User: How does a nanobody grip a helical surface that mixes aromatic rings, positive charges and small polar groups? The target is an HTH luxR-type domain-containing protein from Pseudomonas.

Target sequence: MRTALVECLHARGSPLSDRELEVLKWSAMGKTAWEIGQLISISEPTVKFHFSNIYKKLQVTSRAQALSHTISHGWI

Starting nanobody: EVQLVESGGGLVQPGGSLRLSCTTSTSIFRLYIFGWYRQAPGKQRELVASIFEEDYIDYADSMKGRFTISRDNARNTVFLEMNNLTTEDTAVYYCNADEIDEDGDMTQYWGQGTQVTVSS

This is the structural model for those sequences.
Amino acid sequence: MRTALVECLHARGSPLSDRELEVLKWSAMGKTAWEIGQLISISEPTVKFHFSNIYKKLQVTSRAQALSHTISHGWI
Amino acid sequence: EVQLVESGGGLVQPGGSLRLSCTTSTSIFRLYIFGWYRQAPGKQRELVASIFEEDYIDYADSMKGRFTISRDNARNTVFLEMNNLTTEDTAVYYCNADEIDEDGDMTQYWGQGTQVTVSS
Repeated sequence: MRTALVECLHARGSPLSDRELEVLKWSAMGKTAWEIGQLISISEPTVKFHFSNIYKKLQVTSRAQALSHTISHGWI
Repeated sequence: EVQLVESGGGLVQPGGSLRLSCTTSTSIFRLYIFGWYRQAPGKQRELVASIFEEDYIDYADSMKGRFTISRDNARNTVFLEMNNLTTEDTAVYYCNADEIDEDGDMTQYWGQGTQVTVSS
């Protein structure tokens, strides 16, 4: 129990790609998908595809859940 | 608002192939991220593959090399080609569409599922 709990509290390697983490960092600053696309030179639909992949990897469906998850793990 | 209809399931022998289709009747087909999931008896539903446009494709690691997702925008149809099937691939296969809104929240739409059974 204690060892397993400690392992759960340690940051583990992120399942998210560098691009996915970048998208989340901008989202945490309050940027919309369109604004993120302008900032990193990709289309708004492509930003949304990144959000979808992030949510599937984290098993969440909202931006707030995704941000809470990634912040609690120290990935952003 | 989004209706998804799967077809192409059935009984197939080990080593065989099937092609699943998922058709929508919506004029906003181009805005969705599509995926295939499967659920075997007693198991959790798992992602098989997802696709956005022609270029953005993701596969579960266990499916790589045997399964291919593709789309035909003219027919509003997404496909899953399954090759070298084994009994472990027996499951209900679900088509899924994801919509990401302006707030970054995801809404998911699901088809009814199509049964794939791999048996000798």

Reply: It has to cover the greasy parts while giving the polar ones partners. All structures and changes in binding discussed here are computed, not measured. Numbering is sequential along each chain, not by antibody convention. Each variant is built on and compared with the reference, the best design so far.

User: Judge the Y56S, D98E, D103N variant: does binding drop?

Reply: Yes, predicted binding drops sharply, and no reliable pose emerges. In the reference, binder Tyr56 rests on target Thr46 and Phe49, while binder Asp98 hydrogen-bonds to target Ser52 and forms a salt bridge with target Lys56. Serine offers less surface and glutamate may overreach, but neither can be singled out.

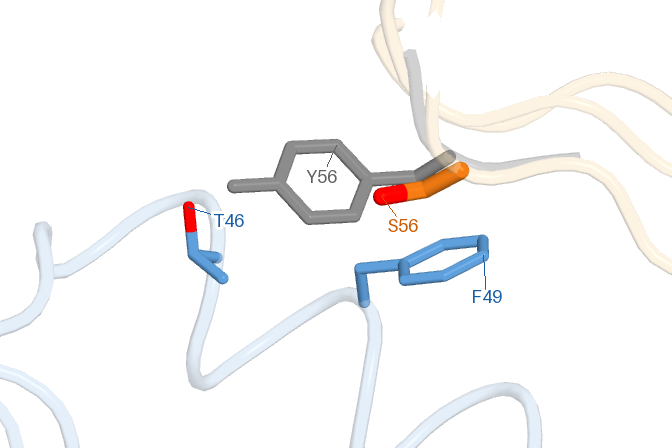
Y56S overlaid on the reference pose near target Thr46 and Phe49, with the old side chain gray, the new one orange and target residues blue. In every panel, a dashed line is a polar contact in that particular model; the text follows the consensus of the predictions, so the two can differ.

User: Do D103E and G104P disrupt association?

Reply: Yes, predicted association is severely disrupted, leaving no dependable pose. Binder Asp103 only grazes target Arg63, but the backbone of binder Gly104 hydrogen-bonds to target Tyr55. Proline restricts the backbone and may distort this part of CDR3.

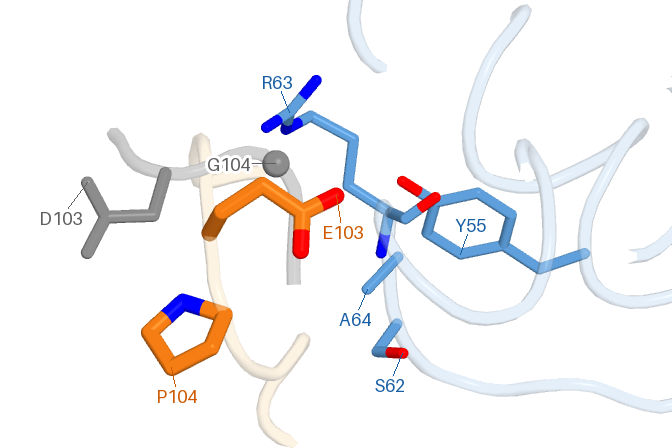
G104P and D103E overlaid on the reference pose near target Tyr55, Ser62 and Arg63.

User: Help me understand how F52Y, Y56N and E99L affect recognition.

Reply: Predicted recognition improves, making this the reference. Binder Tyr52 keeps phenylalanine's packing on target Pro45 and Phe49. Binder Asn56 still rests on target Thr46 and Phe49, and adds a hydrogen bond to Thr46. Position 99 makes no lasting contact either way. Binder Ser50 and Asp58 now reach target Phe49, although binder Ile100 loses its backbone bond to target Lys48. The new hydrogen bond plausibly helps, but credit belongs to the set.

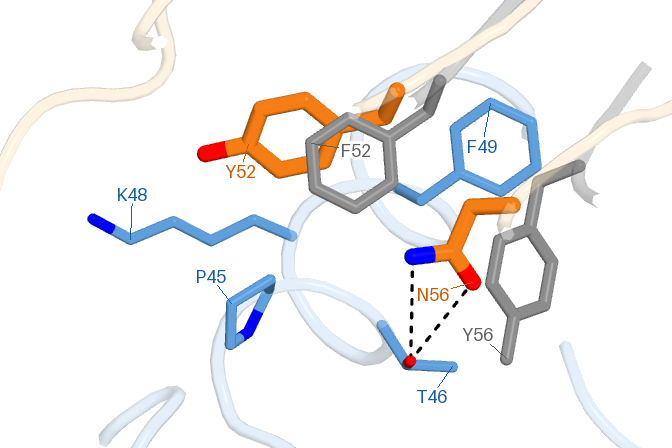
F52Y and Y56N beside target Pro45, Thr46, Lys48 and Phe49.

User: With D58G, D98Q and I100Y, does binding fall?

Reply: Yes, it is predicted to fall steeply, with no trustworthy pose. Glycine removes the side chain touching target Phe49, and glutamine lacks the charge that paired with target Lys56. Tyrosine may be too bulky where binder Ile100 fits against target Lys48, Ser52 and Tyr55.

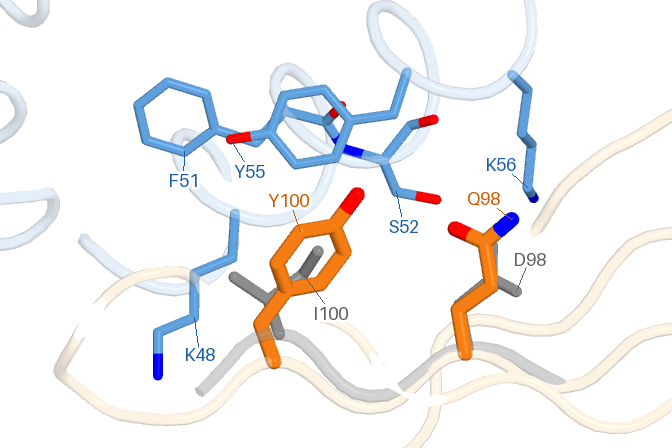
I100Y and D98Q overlaid on the reference pose near target Lys48, Ser52, Tyr55 and Lys56.

User: Does D103A alone disturb association?

Reply: Yes, drastically in the prediction, which finds no settled pose. Binder Asp103 merely brushes target Arg63, so contacts do not explain this. It may support the loop's shape or supply useful negative charge. The earlier failures involving this position could therefore owe little to their other substitutions.

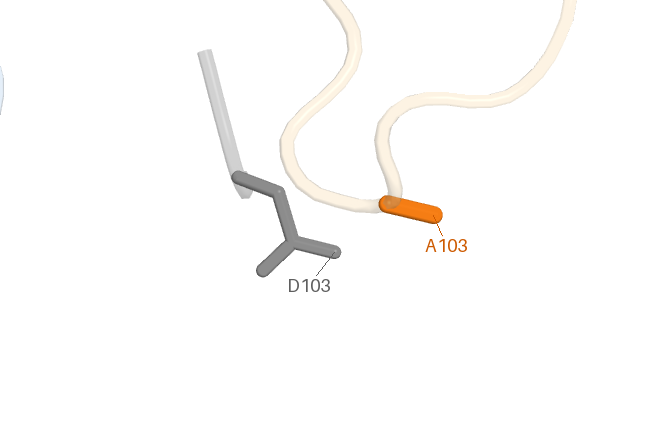
D103A overlaid on the reference pose, with no target residue close enough to draw.

User: What does D58N do to recognition?

Reply: Recognition is predicted to improve, and Asn58 joins the reference. Like aspartate, it lies against target Phe49, while binder Met106 gains contact with target Lys56. A neutral amide is probably easier than a carboxylate to bury beside an aromatic ring.

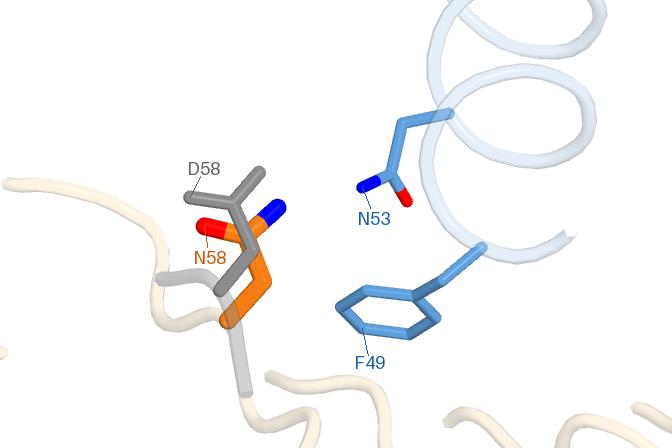
D58N beside target Phe49 and Asn53.

User: Judge N96E, D105Q and M106T: does binding weaken?

Reply: Yes, modelled binding weakens greatly. Binder Glu96 turns a hydrogen bond with target Lys56 into a salt bridge, but binder Tyr37 loses its bond to that lysine. Binder Gln105 gives up aspartate's packing on target Ser62 and its bond to the target Arg63 backbone. Binder Thr106 keeps the backbone bond to target Thr61 but lacks methionine's reach to target Ser52 and Lys56. The new contacts apparently cannot compensate.

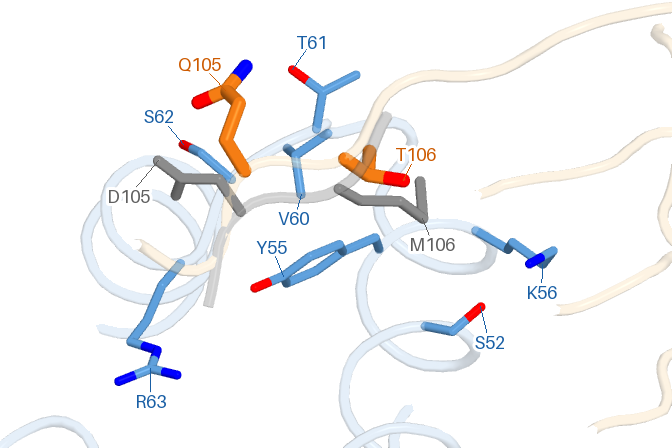
M106T and D105Q near target Ser52, Tyr55, Lys56, Thr61, Ser62 and Arg63.

User: Do Y52K, D103Y and G104L disrupt association?

Reply: Yes, predicted association suffers badly, and the pose is uncertain. Lysine replaces the ring covering target Pro45 and Phe49, and leucine may crowd the spot where binder Gly104 meets target Tyr55. Losing binder Asp103 might suffice by itself.

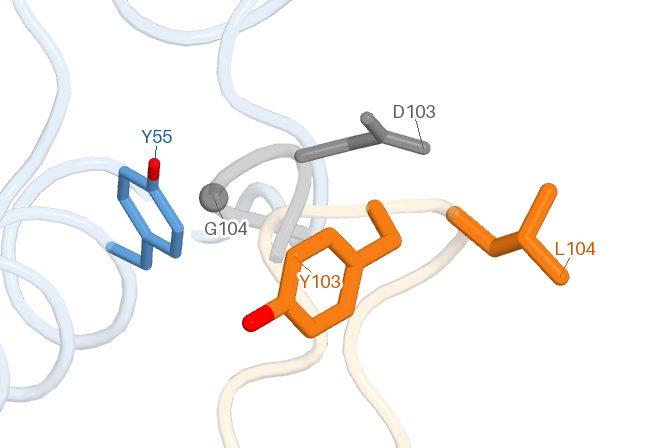
D103Y and G104L overlaid on the reference pose near target Tyr55.

User: How does recognition respond to D98N, D105S and M106D?

Reply: It is predicted to suffer heavily, with no credible pose. Asparagine cannot form the salt bridge to target Lys56, and serine may not reach the target Arg63 backbone. Aspartate puts charge where binder Met106 laid a nonpolar chain against target Tyr55. Any of these could contribute.

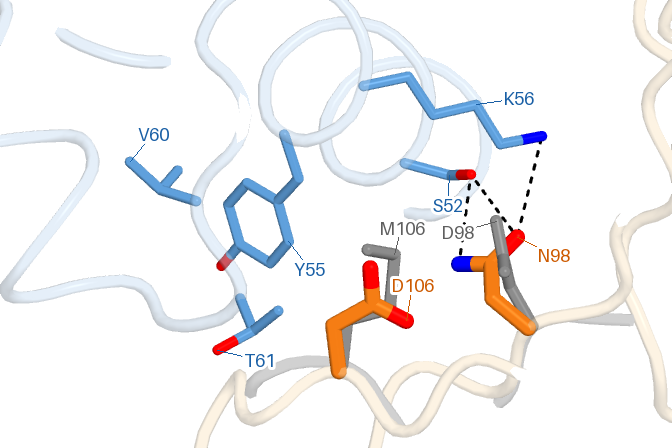
M106D and D98N near target Ser52, Tyr55, Lys56 and Thr61.

User: Does binding drop with I33T, S50P and D105T?

Reply: Yes, computed binding drops a long way. Binder Thr33 keeps target Phe49 but loses isoleucine's contact with target Ser52. Binder Pro50 leaves Phe49, and binder Thr105 loses the bond to target Arg63. CDR2 seems to shift, as binder Glu54 gains hydrogen bonds to target Ser43 and Thr46 while binder Asn56 lets go of Thr46.

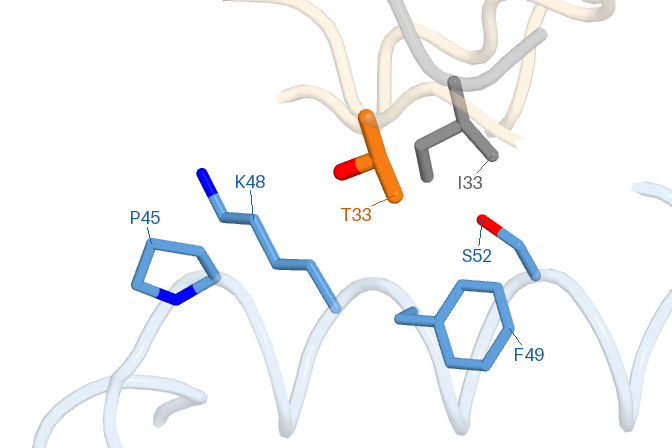
I33T beside target Pro45, Lys48, Phe49 and Ser52.

User: Is association disrupted by N56H, I57W and D105Y?

Reply: Yes, severely, according to the prediction. Binder His56 preserves asparagine's contacts with target Thr46 and Phe49, and position 57 still only skims Phe49. Binder Tyr105 rests on target Thr61 and Ser62 but loses the bond to the target Arg63 backbone. That makes it a suspect, though binder Tyr37 also loses its bond to target Lys56.

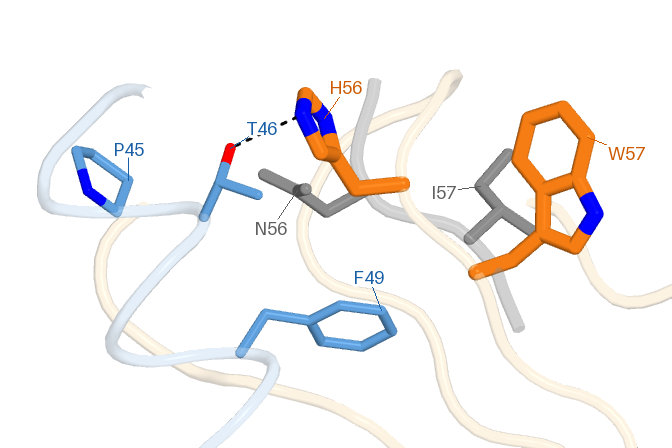
N56H and I57W near target Pro45, Thr46 and Phe49.

User: Help me understand the effect of I100R on recognition.

Reply: Predicted recognition deteriorates sharply, and no convincing pose remains. Binder Ile100 sits against target Lys48, Ser52 and Tyr55. Arginine replaces that compact hydrocarbon with a long, positive side chain, which probably fits poorly and repels the lysine.

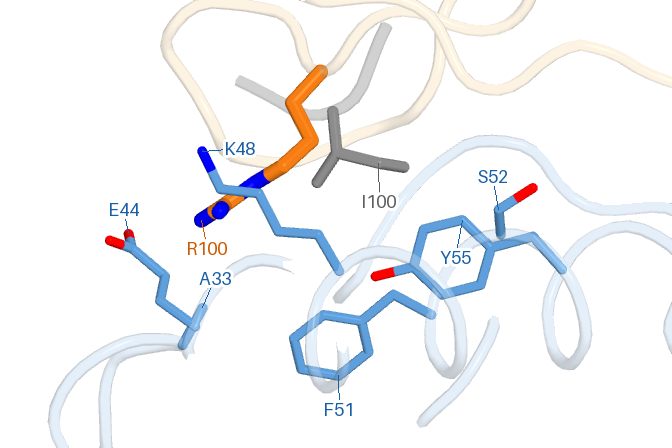
I100R overlaid on the reference pose near target Lys48, Phe51, Ser52 and Tyr55.

User: Judge I57Y with Q108P: does binding drop?

Reply: No, predicted binding climbs, and both enter the reference. Binder Tyr57, like isoleucine, hardly meets target Phe49. Binder Pro108 settles against target Thr61, which glutamine only brushed. Proline may add packing and stiffen CDR3, but the two substitutions are not separated.

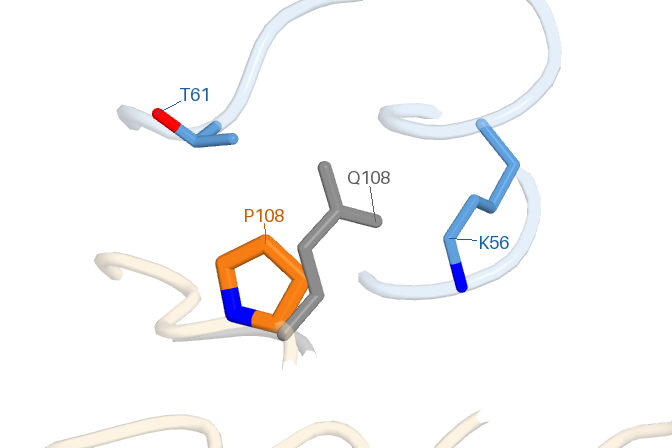
Q108P beside target Lys56 and Thr61.

User: Do E53M, D98T and M106S impair association?

Reply: Yes, modelled association is much poorer. Binder Met53 loosens glutamate's contact with target Pro45, and binder Thr98 loses both target Ser52 and Lys56. Binder Ser106 still touches target Tyr55 and bonds to the Thr61 backbone, but covers less than methionine. With binder Tyr37's bond gone too, target Lys56 looks short of partners.

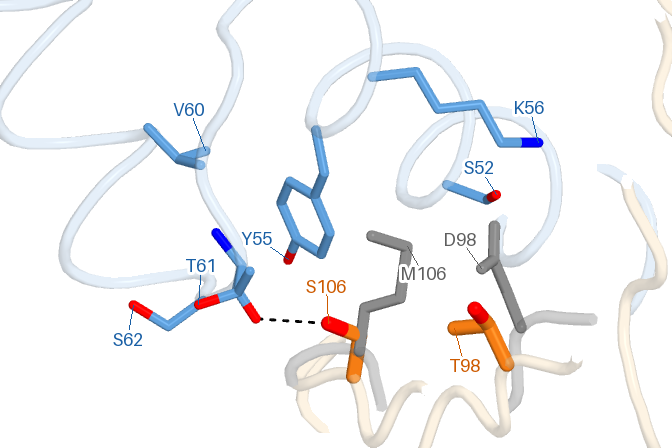
M106S and D98T near target Ser52, Tyr55, Lys56 and Thr61.

User: What happens to recognition with S50M, N56I and I100V?

Reply: It declines steeply in the prediction. Binder Met50 stays on target Phe49, but binder Ile56 cannot hydrogen-bond to target Thr46 and loses steady contact. The reference's Ile100 touches target Lys48, Phe51, Ser52 and Tyr55, whereas valine just grazes Lys48. Being hydrophobic may not suffice there without enough reach.

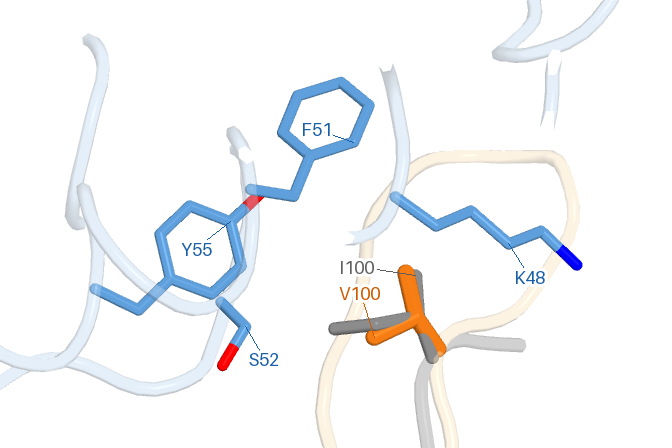
I100V beside target Lys48, Phe51, Ser52 and Tyr55.

User: Take D105Y alone: does binding fall?

Reply: Yes, predicted binding falls sharply. Tyrosine again rests on target Thr61 and Ser62 without bonding to the Arg63 backbone, and binder Ile100 slips off target Lys48 and Tyr55. Aspartate's short, hydrogen-bond-accepting side chain seems to anchor the loop in a way that extra bulk cannot.

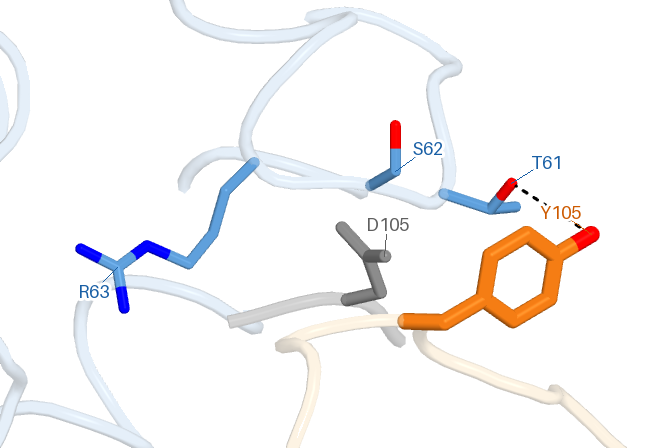
D105Y beside target Thr61, Ser62 and Arg63.

User: Do I33L, E53K and D105M disrupt association?

Reply: Yes, predicted association is greatly weakened. Binder Leu33 keeps target Phe49 but trades Ser52 for Lys48, and binder Lys53 leaves target Pro45. Binder Met105, like tyrosine, provides packing without the bond to target Arg63. The hydrogen bonds from binder Asn56 to target Thr46 and binder Tyr37 to target Lys56 also vanish, so the damage looks widespread.

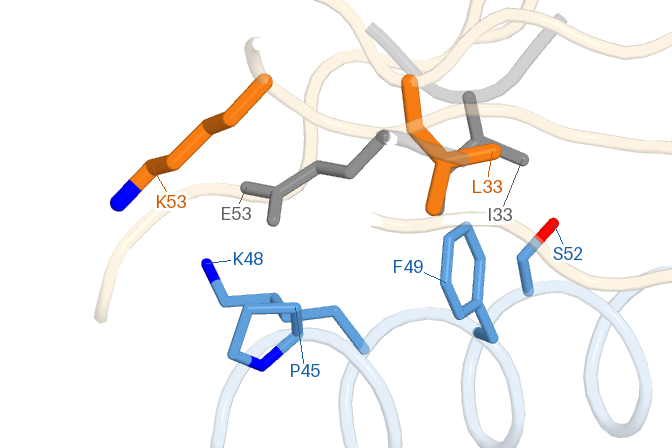
I33L and E53K near target Pro45, Lys48, Phe49 and Ser52.

User: How do I100K and D103E affect recognition?

Reply: Predicted recognition is far poorer, without a reliable pose. Like arginine, lysine brings positive charge to the patch beside target Lys48. Glutamate retains binder Asp103's charge but lengthens the side chain. Both positions are sensitive on their own, so either could be responsible.

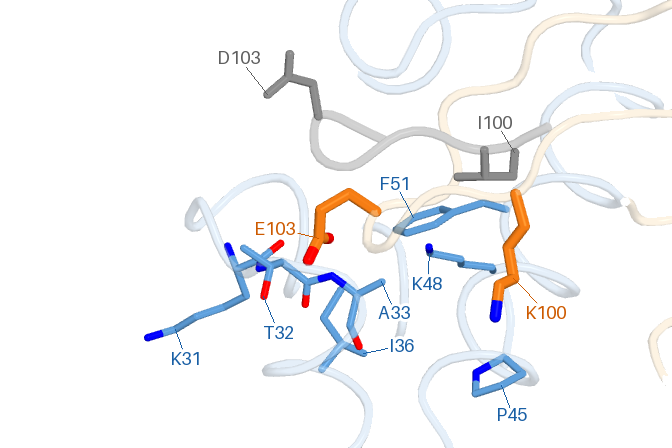
I100K and D103E overlaid on the reference pose near target Pro45, Lys48 and Phe51.

User: Judge M106H: does binding drop?

Reply: Yes, computed binding drops substantially. Histidine touches target Tyr55 and bonds to the Thr61 backbone, but loses methionine's packing on target Ser52, Lys56 and Thr61. Nearby, binder Tyr37 loses its bond to target Lys56, and binder Pro108 leaves target Thr61. A flexible, nonpolar chain apparently fills this space better than a polar ring or the shorter residues tried.

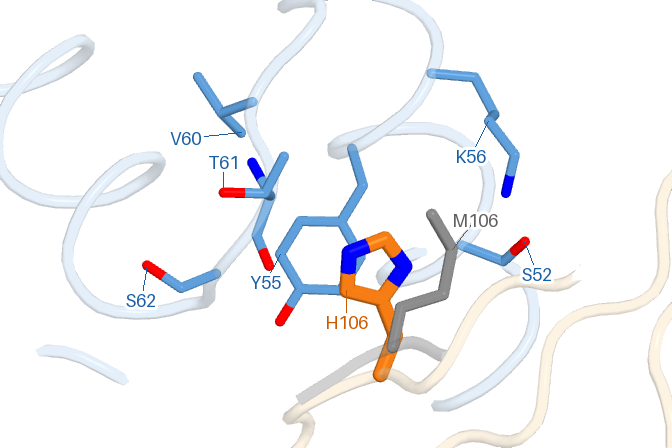
M106H beside target Ser52, Tyr55, Lys56 and Thr61.

User: Which design comes out best, and what does this target want?

Reply: The best carries F52Y, Y56N, I57Y, D58N, E99L and Q108P. It has a confidently modelled interface and is predicted to bind far better than the start.

Final sequence: EVQLVESGGGLVQPGGSLRLSCTTSTSIFRLYIFGWYRQAPGKQRELVASIYEEDNYNYADSMKGRFTISRDNARNTVFLEMNNLTTEDTAVYYCNADLIDEDGDMTPYWGQGTQVTVSS

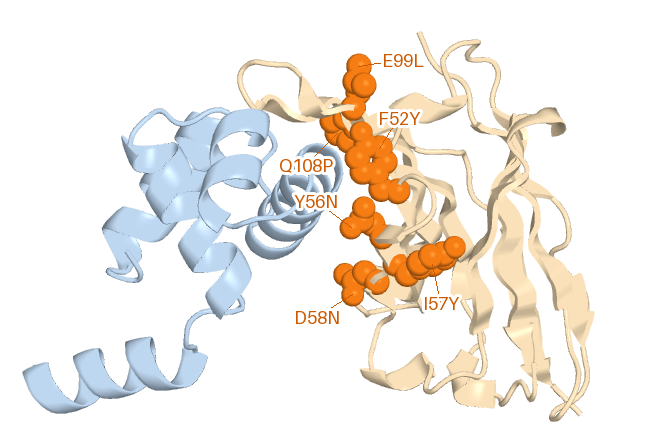
The whole final complex, with the target pale blue, the binder pale orange and side chains that differ from the start as orange spheres.

The predictions favor surrounding target Phe49 with uncharged side chains: binder Ile33, Ser50, Tyr52, Asn56 and Asn58, with Asn56 also bonding to target Thr46. Target Lys56 is best served by a carboxylate at binder 98, supported by hydrogen bonds from binder Tyr37 and Asn96. Binder Ile100 and Met106 supply well-fitted nonpolar surface against target Tyr55, while binder Pro108 rests on target Thr61.

They also favor keeping the binder's Asp103, Gly104 and Asp105 stretch, whose last residue bonds to the target Arg63 backbone. Single substitutions argue against positive charge at binder 100, a polar ring at 106, aromatic bulk at 105, and trimming Asp103, however little it seems to touch. The evidence for the other positions, apart from Asn58, comes from combined substitutions or modelled contacts and is less certain.